# Side-chain edits in a minibinder against a Roseobacteraceae GNAT family protein

The binder covered a largely nonpolar surface on its target, a GNAT family protein from Roseobacteraceae. Helices, a loop and a short stretch of strand formed this patch, which also included several charged residues.

Target sequence: MHSLNEADKRARLTIGLFGEAHLDRGIGREAICLTLDHAFGDMGLHRVDLRVLSYNQHAIRCYTSCGFVHEGTEREAAWVGGAWHDDWIMGILADEHYERRK

Starting 70-residue minibinder: MDEFLKELMELAKQVGEEEFIRRASKKLYKEGEKEIEEMGERNRKIIEELIAIWAKILYRLLKREIAEAQ

Folding the sequences together gives this model.
């Protein structure tokens, strides 16, 4: 946790609201895009990443539609409903975001 | 999942932007509290700013949706 990720140009979205809140209405997708505008613009970040439960296909599709890319799997990182589940790591870079916003 | 969004929609109907941001940011922070508090101070401040921006943007979008539904 105290590595390159402590640089001022990187952030991790550790809350599940992004994935779950925007799935039903498109509101979240718009909010993610505007938040990324702020993160990459005013805050000068280079990349943003997040964790999402591997079985949450609705959230994964939404993050993918925003430009996030699957970067890795944390095997059996979450205990949910009496079973271990994988977490996916998804990330997006500033350049990738700007290209999508054109 | 849907219930959290429904709670935020109801909150947006009942309070103004500043109070919405305060209460929504608190809920979001609490969901990630352990991980956030284990971060270095620089990263924690970055996440706190992103949470507040997220809440502000969400409030404005929810208010637009509420107005359009009426």
């Amino acid at each position: 946790m105290h590595s390159l990720n402590e640089a001022d140009k990187r952030a991790r979205l550790t809350i599940g609201l992004f994935g779950e809140a925007h799935l039903d209405r498109g509101i979240g997708r718009e909010a993610i895009c505007l938040t990324l505008d702020h993160a990459f613009g005013d805050m000068g970040l280079h990349r943003v990443d997040l964790r999402v439960l591997s079985y949450n296909q609705h959230a994964i599709r939404c993050y993918t539609s925003c430009g996030f890319v699957h970067e890795g799997t944390e095997r059996e990182a979450a205990w949910v409903g009496g079973a271990w589940h994988d977490d996916w790591i998804m990330g997006i870079l500033a350049d990738e975001h700007y290209e999508r916003r054109k | 999942m849907d219930e959290f969004l429904k709670e935020l929609m109801e909150l947006a109907k009942q309070v103004g932007e500043e109070e919405f941001i305060r209460r929504a940011s608190k809920k979001l922070y609490k969901e990630g509290e352990k991980e956030i508090e284990e971060m270095g101070e620089r990263n924690r401040k970055i996440i706190e700013e992103l949470i507040a921006i997220w809440a502000k943007i969400l409030y404005r979008l929810l208010k637009r949706e509420i107005a359009e539904a009426q």

All structures and binding effects described here were computed, and experiments would be needed to confirm them. Each round edited the incumbent, the best binder so far, and was compared with it.

## 1. Position 35

Changing E to M at position 35 was strongly disfavored by the calculation. The glutamate, in binder helix 2, had rested against target T14, whereas the variant could not be placed reliably. Methionine has similar reach but no charge, suggesting that a polar tip suited this target loop.

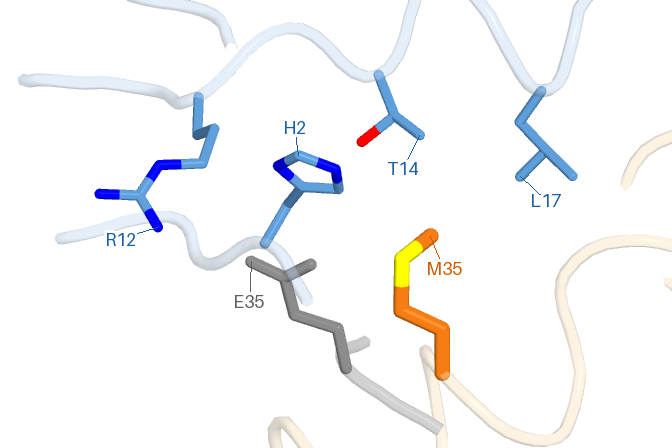
E to M at position 35 near target R12, T14 and L17, with the old side chain gray, the new one orange and target residues blue. Throughout, dashed lines are the polar contacts of just the one model drawn; some don't hold up in repeat predictions, and the text doesn't count them.

## 2. Positions 49 and 64

With E to L at position 49 and R to N at position 64, the modelled interface deteriorated sharply. In binder helix 3, E49 had hydrogen-bonded to target H38 and touched M43, while R64 had formed a salt bridge with target E30. No dependable binding arrangement remained, and either loss could have been responsible.

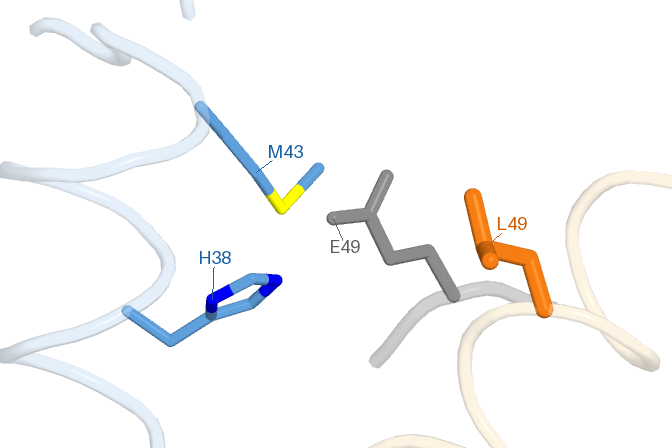
E to L at position 49, with target H38 and M43.

## 3. Positions 35 and 65

The variant with E to Y at position 35 and E to L at position 65 greatly underperformed in silico. The glutamates had contacted target T14 and I27, respectively. Its placement was uncertain, leaving no new contacts to interpret, although the result echoed the earlier removal of binder E35.

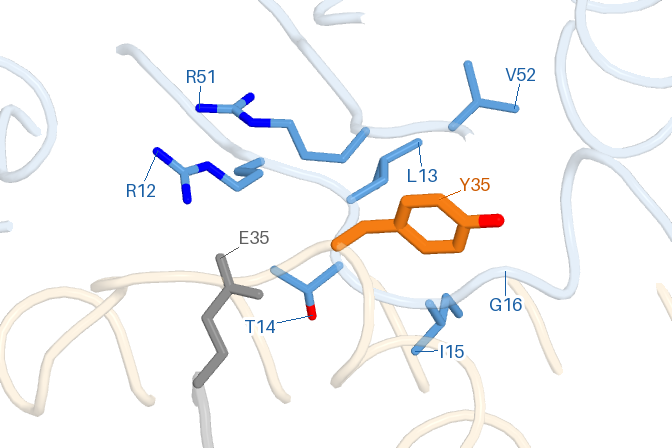
E to Y at position 35, overlaid on the earlier design's pose, with target T14, I15 and R51.

## 4. Position 42

Substituting R to Y at position 42 left the modelled interaction essentially unchanged. This helix 3 residue traded a hydrogen bond to the backbone of target E6 for packing against target L4 and A7. The exchange appeared even, and arginine was retained.

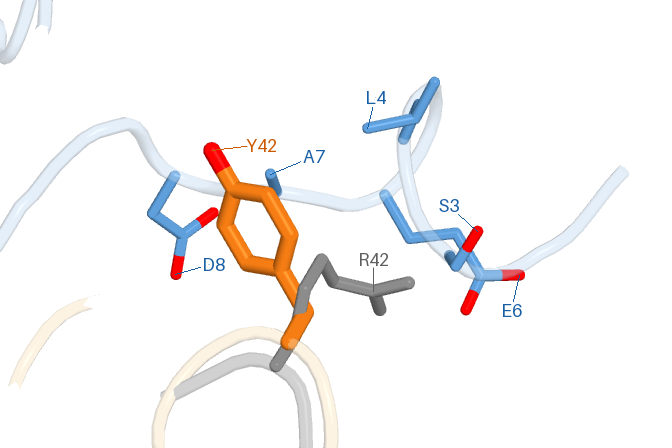
R to Y at position 42, with target L4, E6 and A7.

## 5. Positions 2 and 49

Combining D to N at position 2 with E to V at position 49 made the design much less likely to bind, by the model. Binder D2, in the opening loop, had lacked a stable partner. Suspicion therefore fell on valine, which cannot supply glutamate's hydrogen bond to target H38, but no trustworthy complex emerged to check this.

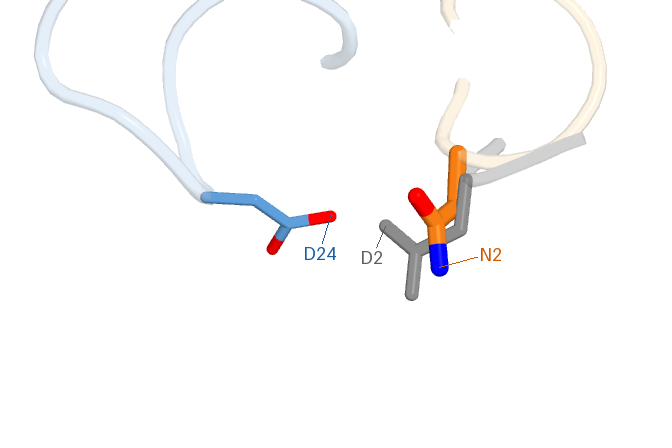
D to N at position 2, overlaid on the earlier design's pose, with target D24.

## 6. Positions 53 and 57

After I to A at position 53 and I to A at position 57, the modelled interface improved, and both edits were carried forward. Binder A53 still met target H38, while A57 kept target A31 and L34 but lost T35. Binder I51 also gained contact with target L17. Smaller side chains may have let helix 3 settle better against the target helix, although neither edit was tested alone.

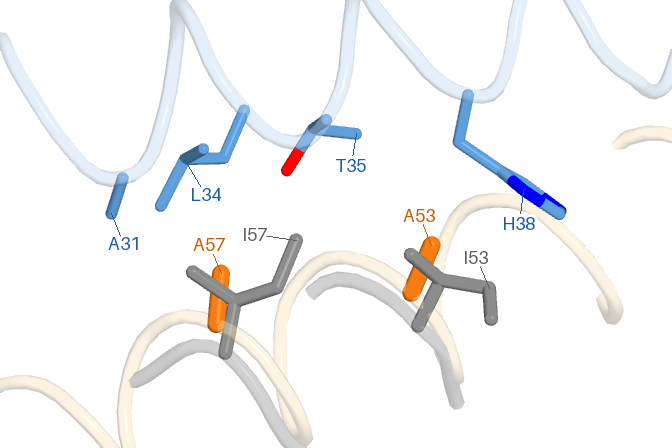
I to A at positions 53 and 57, with target A31, L34, T35 and H38.

## 7. Positions 4 and 49

Pairing F to K at position 4 with E to V at position 49 was heavily disfavored by the calculation, which found no reliable placement. Binder F4, in helix 1, had made no consistent contact in the incumbent. Loss of the hydrogen bond from binder E49 to target H38 was again the likelier explanation.

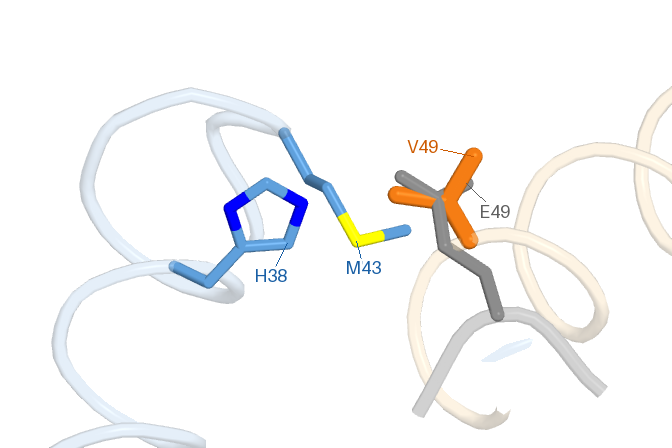
E to V at position 49, with target H38 and M43.

## 8. Positions 54 and 65

With W to V at position 54 and E to F at position 65, the modelled interaction became far weaker and its geometry uncertain. Binder W54, midway along helix 3, had lain against target F18, A31, I32 and T35, a patch that valine was probably too short to cover. Any relief of repulsion between binder E65 and target D24 did not compensate.

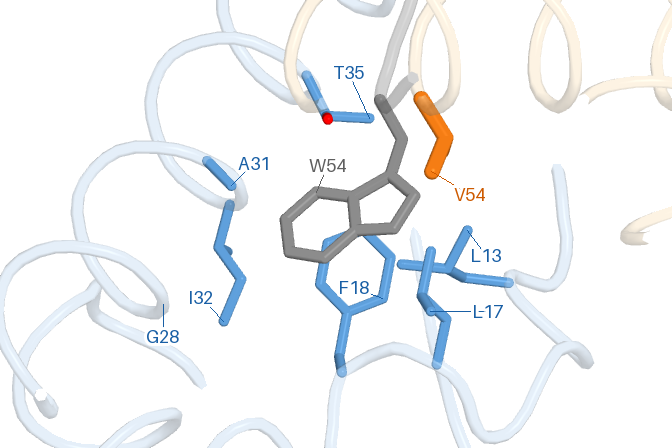
W to V at position 54, with target F18, A31, I32 and T35.

## 9. Positions 2 and 5

A design carrying D to S at position 2 and L to M at position 5 outperformed the incumbent in silico and replaced it. Binder S2 grazed target E20, and M5, in helix 1, added target A21 to the existing L23 contact. Less negative charge near E20 or broader packing could have helped, even though the salt bridge from binder R64 to target E30 was absent in this model.

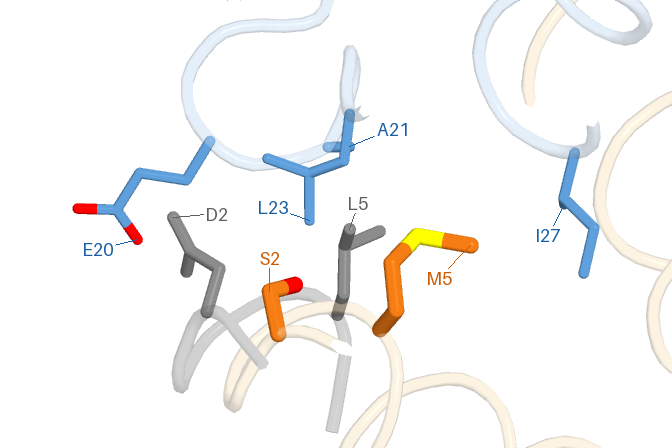
L to M at position 5 and D to S at position 2, with the old binder overlaid on the new pose beside target E20, A21 and L23.

## 10. Positions 32 and 54

Introducing G to A at position 32 and W to Q at position 54 made binding far less likely, by the model. Binder G32, in helix 2, had no lasting target contact, whereas W54 had covered target F18, A31 and T35. Polar glutamine plausibly suited that patch poorly, but the variant's placement was unresolved and the alanine may also have contributed.

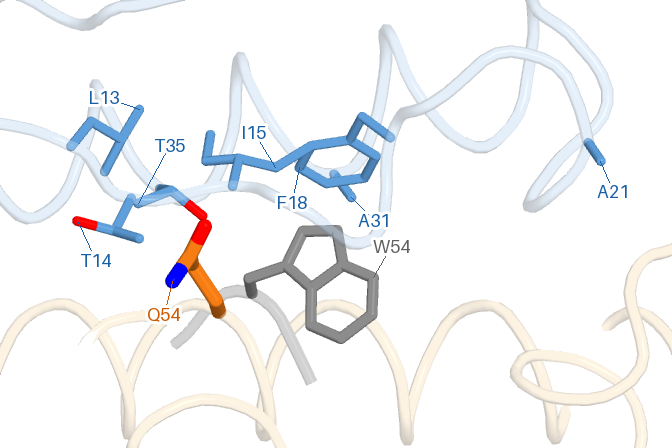
W to Q at position 54, with target F18, A31 and T35.

## 11. Position 54

The single edit W to Y at position 54 was favored by the calculation and kept. Tyrosine held target F18 and A31 while giving up T35. Meanwhile, binder E35 gained packing against target T14 and a hydrogen bond to the I15 backbone. The smaller aromatic ring may have preserved the central packing while allowing helix 2 to engage the target loop.

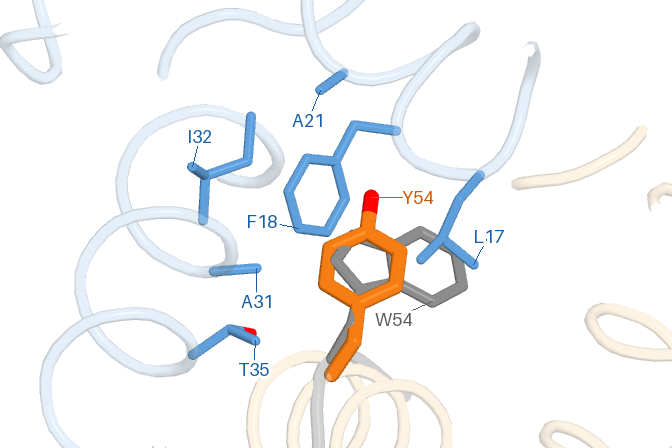
W to Y at position 54, with target F18, A31 and T35.

## 12. Position 58

On changing L to G at position 58, the modelled interface deteriorated markedly. Leucine's contact with target A31 dwindled, and binder L28, E35 and L61 lost interactions with target L17, I15 and L34, respectively. A new contact from binder L50 to target L13 did not offset this. Glycine lacks a side chain for packing and may also have loosened helix 3.

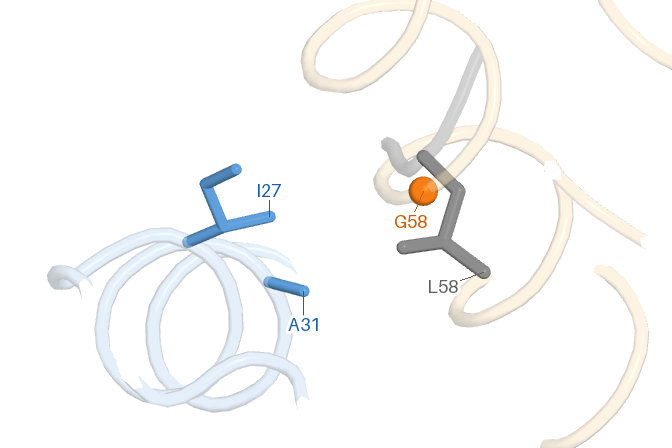
L to G at position 58, with target I27 and A31.

## 13. Positions 42 and 57

Together, R to V at position 42 and A to L at position 57 made the modelled interaction much weaker. Position 42 only brushed target E6 before and after. Binder L57 kept target L34 but exchanged A31 for T35, while binder L28, I36 and L61 lost packing. As in round 6, bulk at position 57 seemed to hinder the fit, although its effect was not isolated.

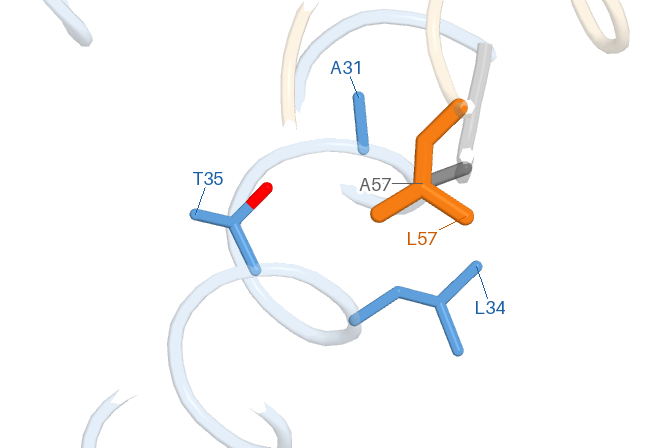
A to L at position 57, with target A31, L34 and T35.

## 14. Positions 54 and 58

The combination of Y to L at position 54 and L to Y at position 58 roughly matched the incumbent in silico and was not adopted. Both positions kept their partners, with L54 adding target L17 and Y58 adding target I27. Elsewhere, binder E31 gained a contact while S2 and I36 lost theirs. An aromatic ring at position 54 thus seemed dispensable, at least alongside Y58.

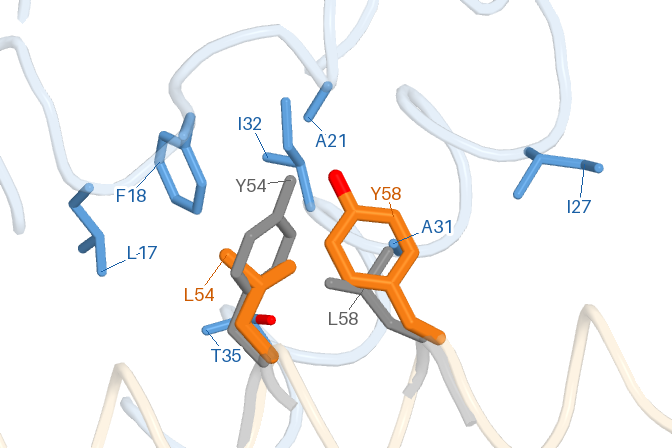
Y to L at position 54 and L to Y at position 58, with target L17, F18, I27 and A31.

## 15. Positions 47 and 62

I to V at position 47 with L to K at position 62, both in helix 3, was neither favored nor disfavored, so the incumbent stayed. Position 47 went from packing against target L13 to skimming R12, while K62 met target I27 more fully. Binder E35 swapped its hydrogen bond to target I15 for a salt bridge with target R51. Gains and losses apparently balanced.

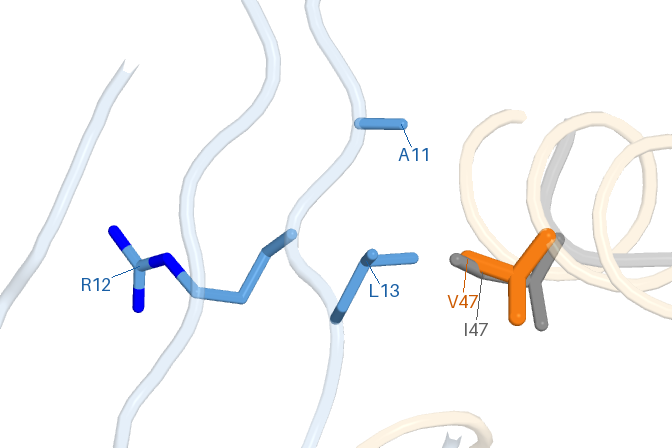
I to V at position 47, with target A11, R12 and L13.

## 16. Positions 1 and 54

With M to R at position 1 and Y to M at position 54, the design underperformed in silico. Binder R1 turned a glancing contact with target D24 into a salt bridge, and M54 retained target F18 and A31. However, binder S2 and E35 lost their hydrogen bonds, and E65 left target I27. Flexible methionine may have positioned the binder less firmly, but either edit could have caused the decline.

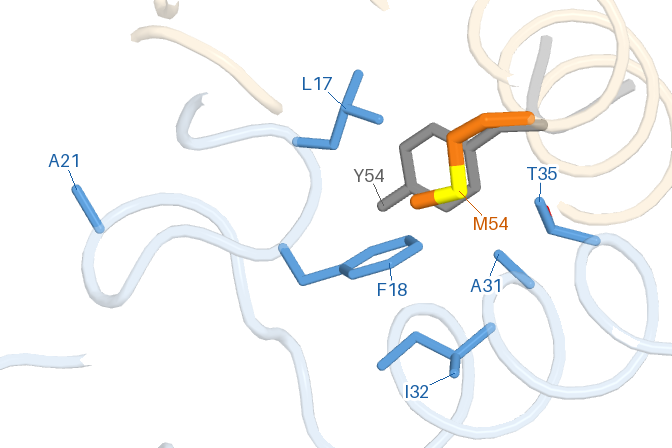
Y to M at position 54, with target L17, F18 and A31.

## The preferred design and what the target wanted

The round 11 design was the best overall and far outperformed the start in silico. It carried S2, M5, A53, Y54 and A57, and its interface was confidently predicted.

Final sequence: MSEFMKELMELAKQVGEEEFIRRASKKLYKEGEKEIEEMGERNRKIIEELIAAYAKALYRLLKREIAEAQ

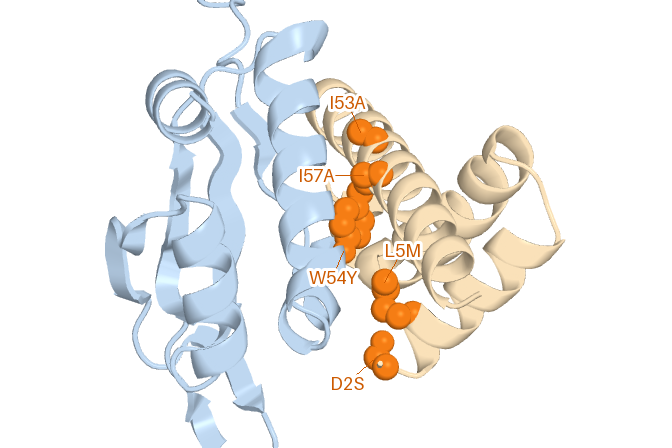
The final complex, with the target pale blue, the binder pale orange and side chains differing from the start as orange spheres.

The predictions favored an interface carried by binder helix 3, with nonpolar I46, L50, L58 and L61 along the target's helical face. Position 54 suited a sizeable hydrophobic side chain against target F18 and A31, with tyrosine preferred over tryptophan. Positions 53 and 57 did better as a pair of alanines.

Around this core, the calculations favored binder E35 beside target T14 and I15, binder E49 beside target H38, and S2 together with M5 at the binder's N terminus. Position 42 tolerated arginine or tyrosine. The predictions argued against replacing either of those glutamates, or placing valine or glutamine at 54, a bulky residue at 57 or glycine at 58. Of these cautions, only those at positions 35 and 58 rested on single edits.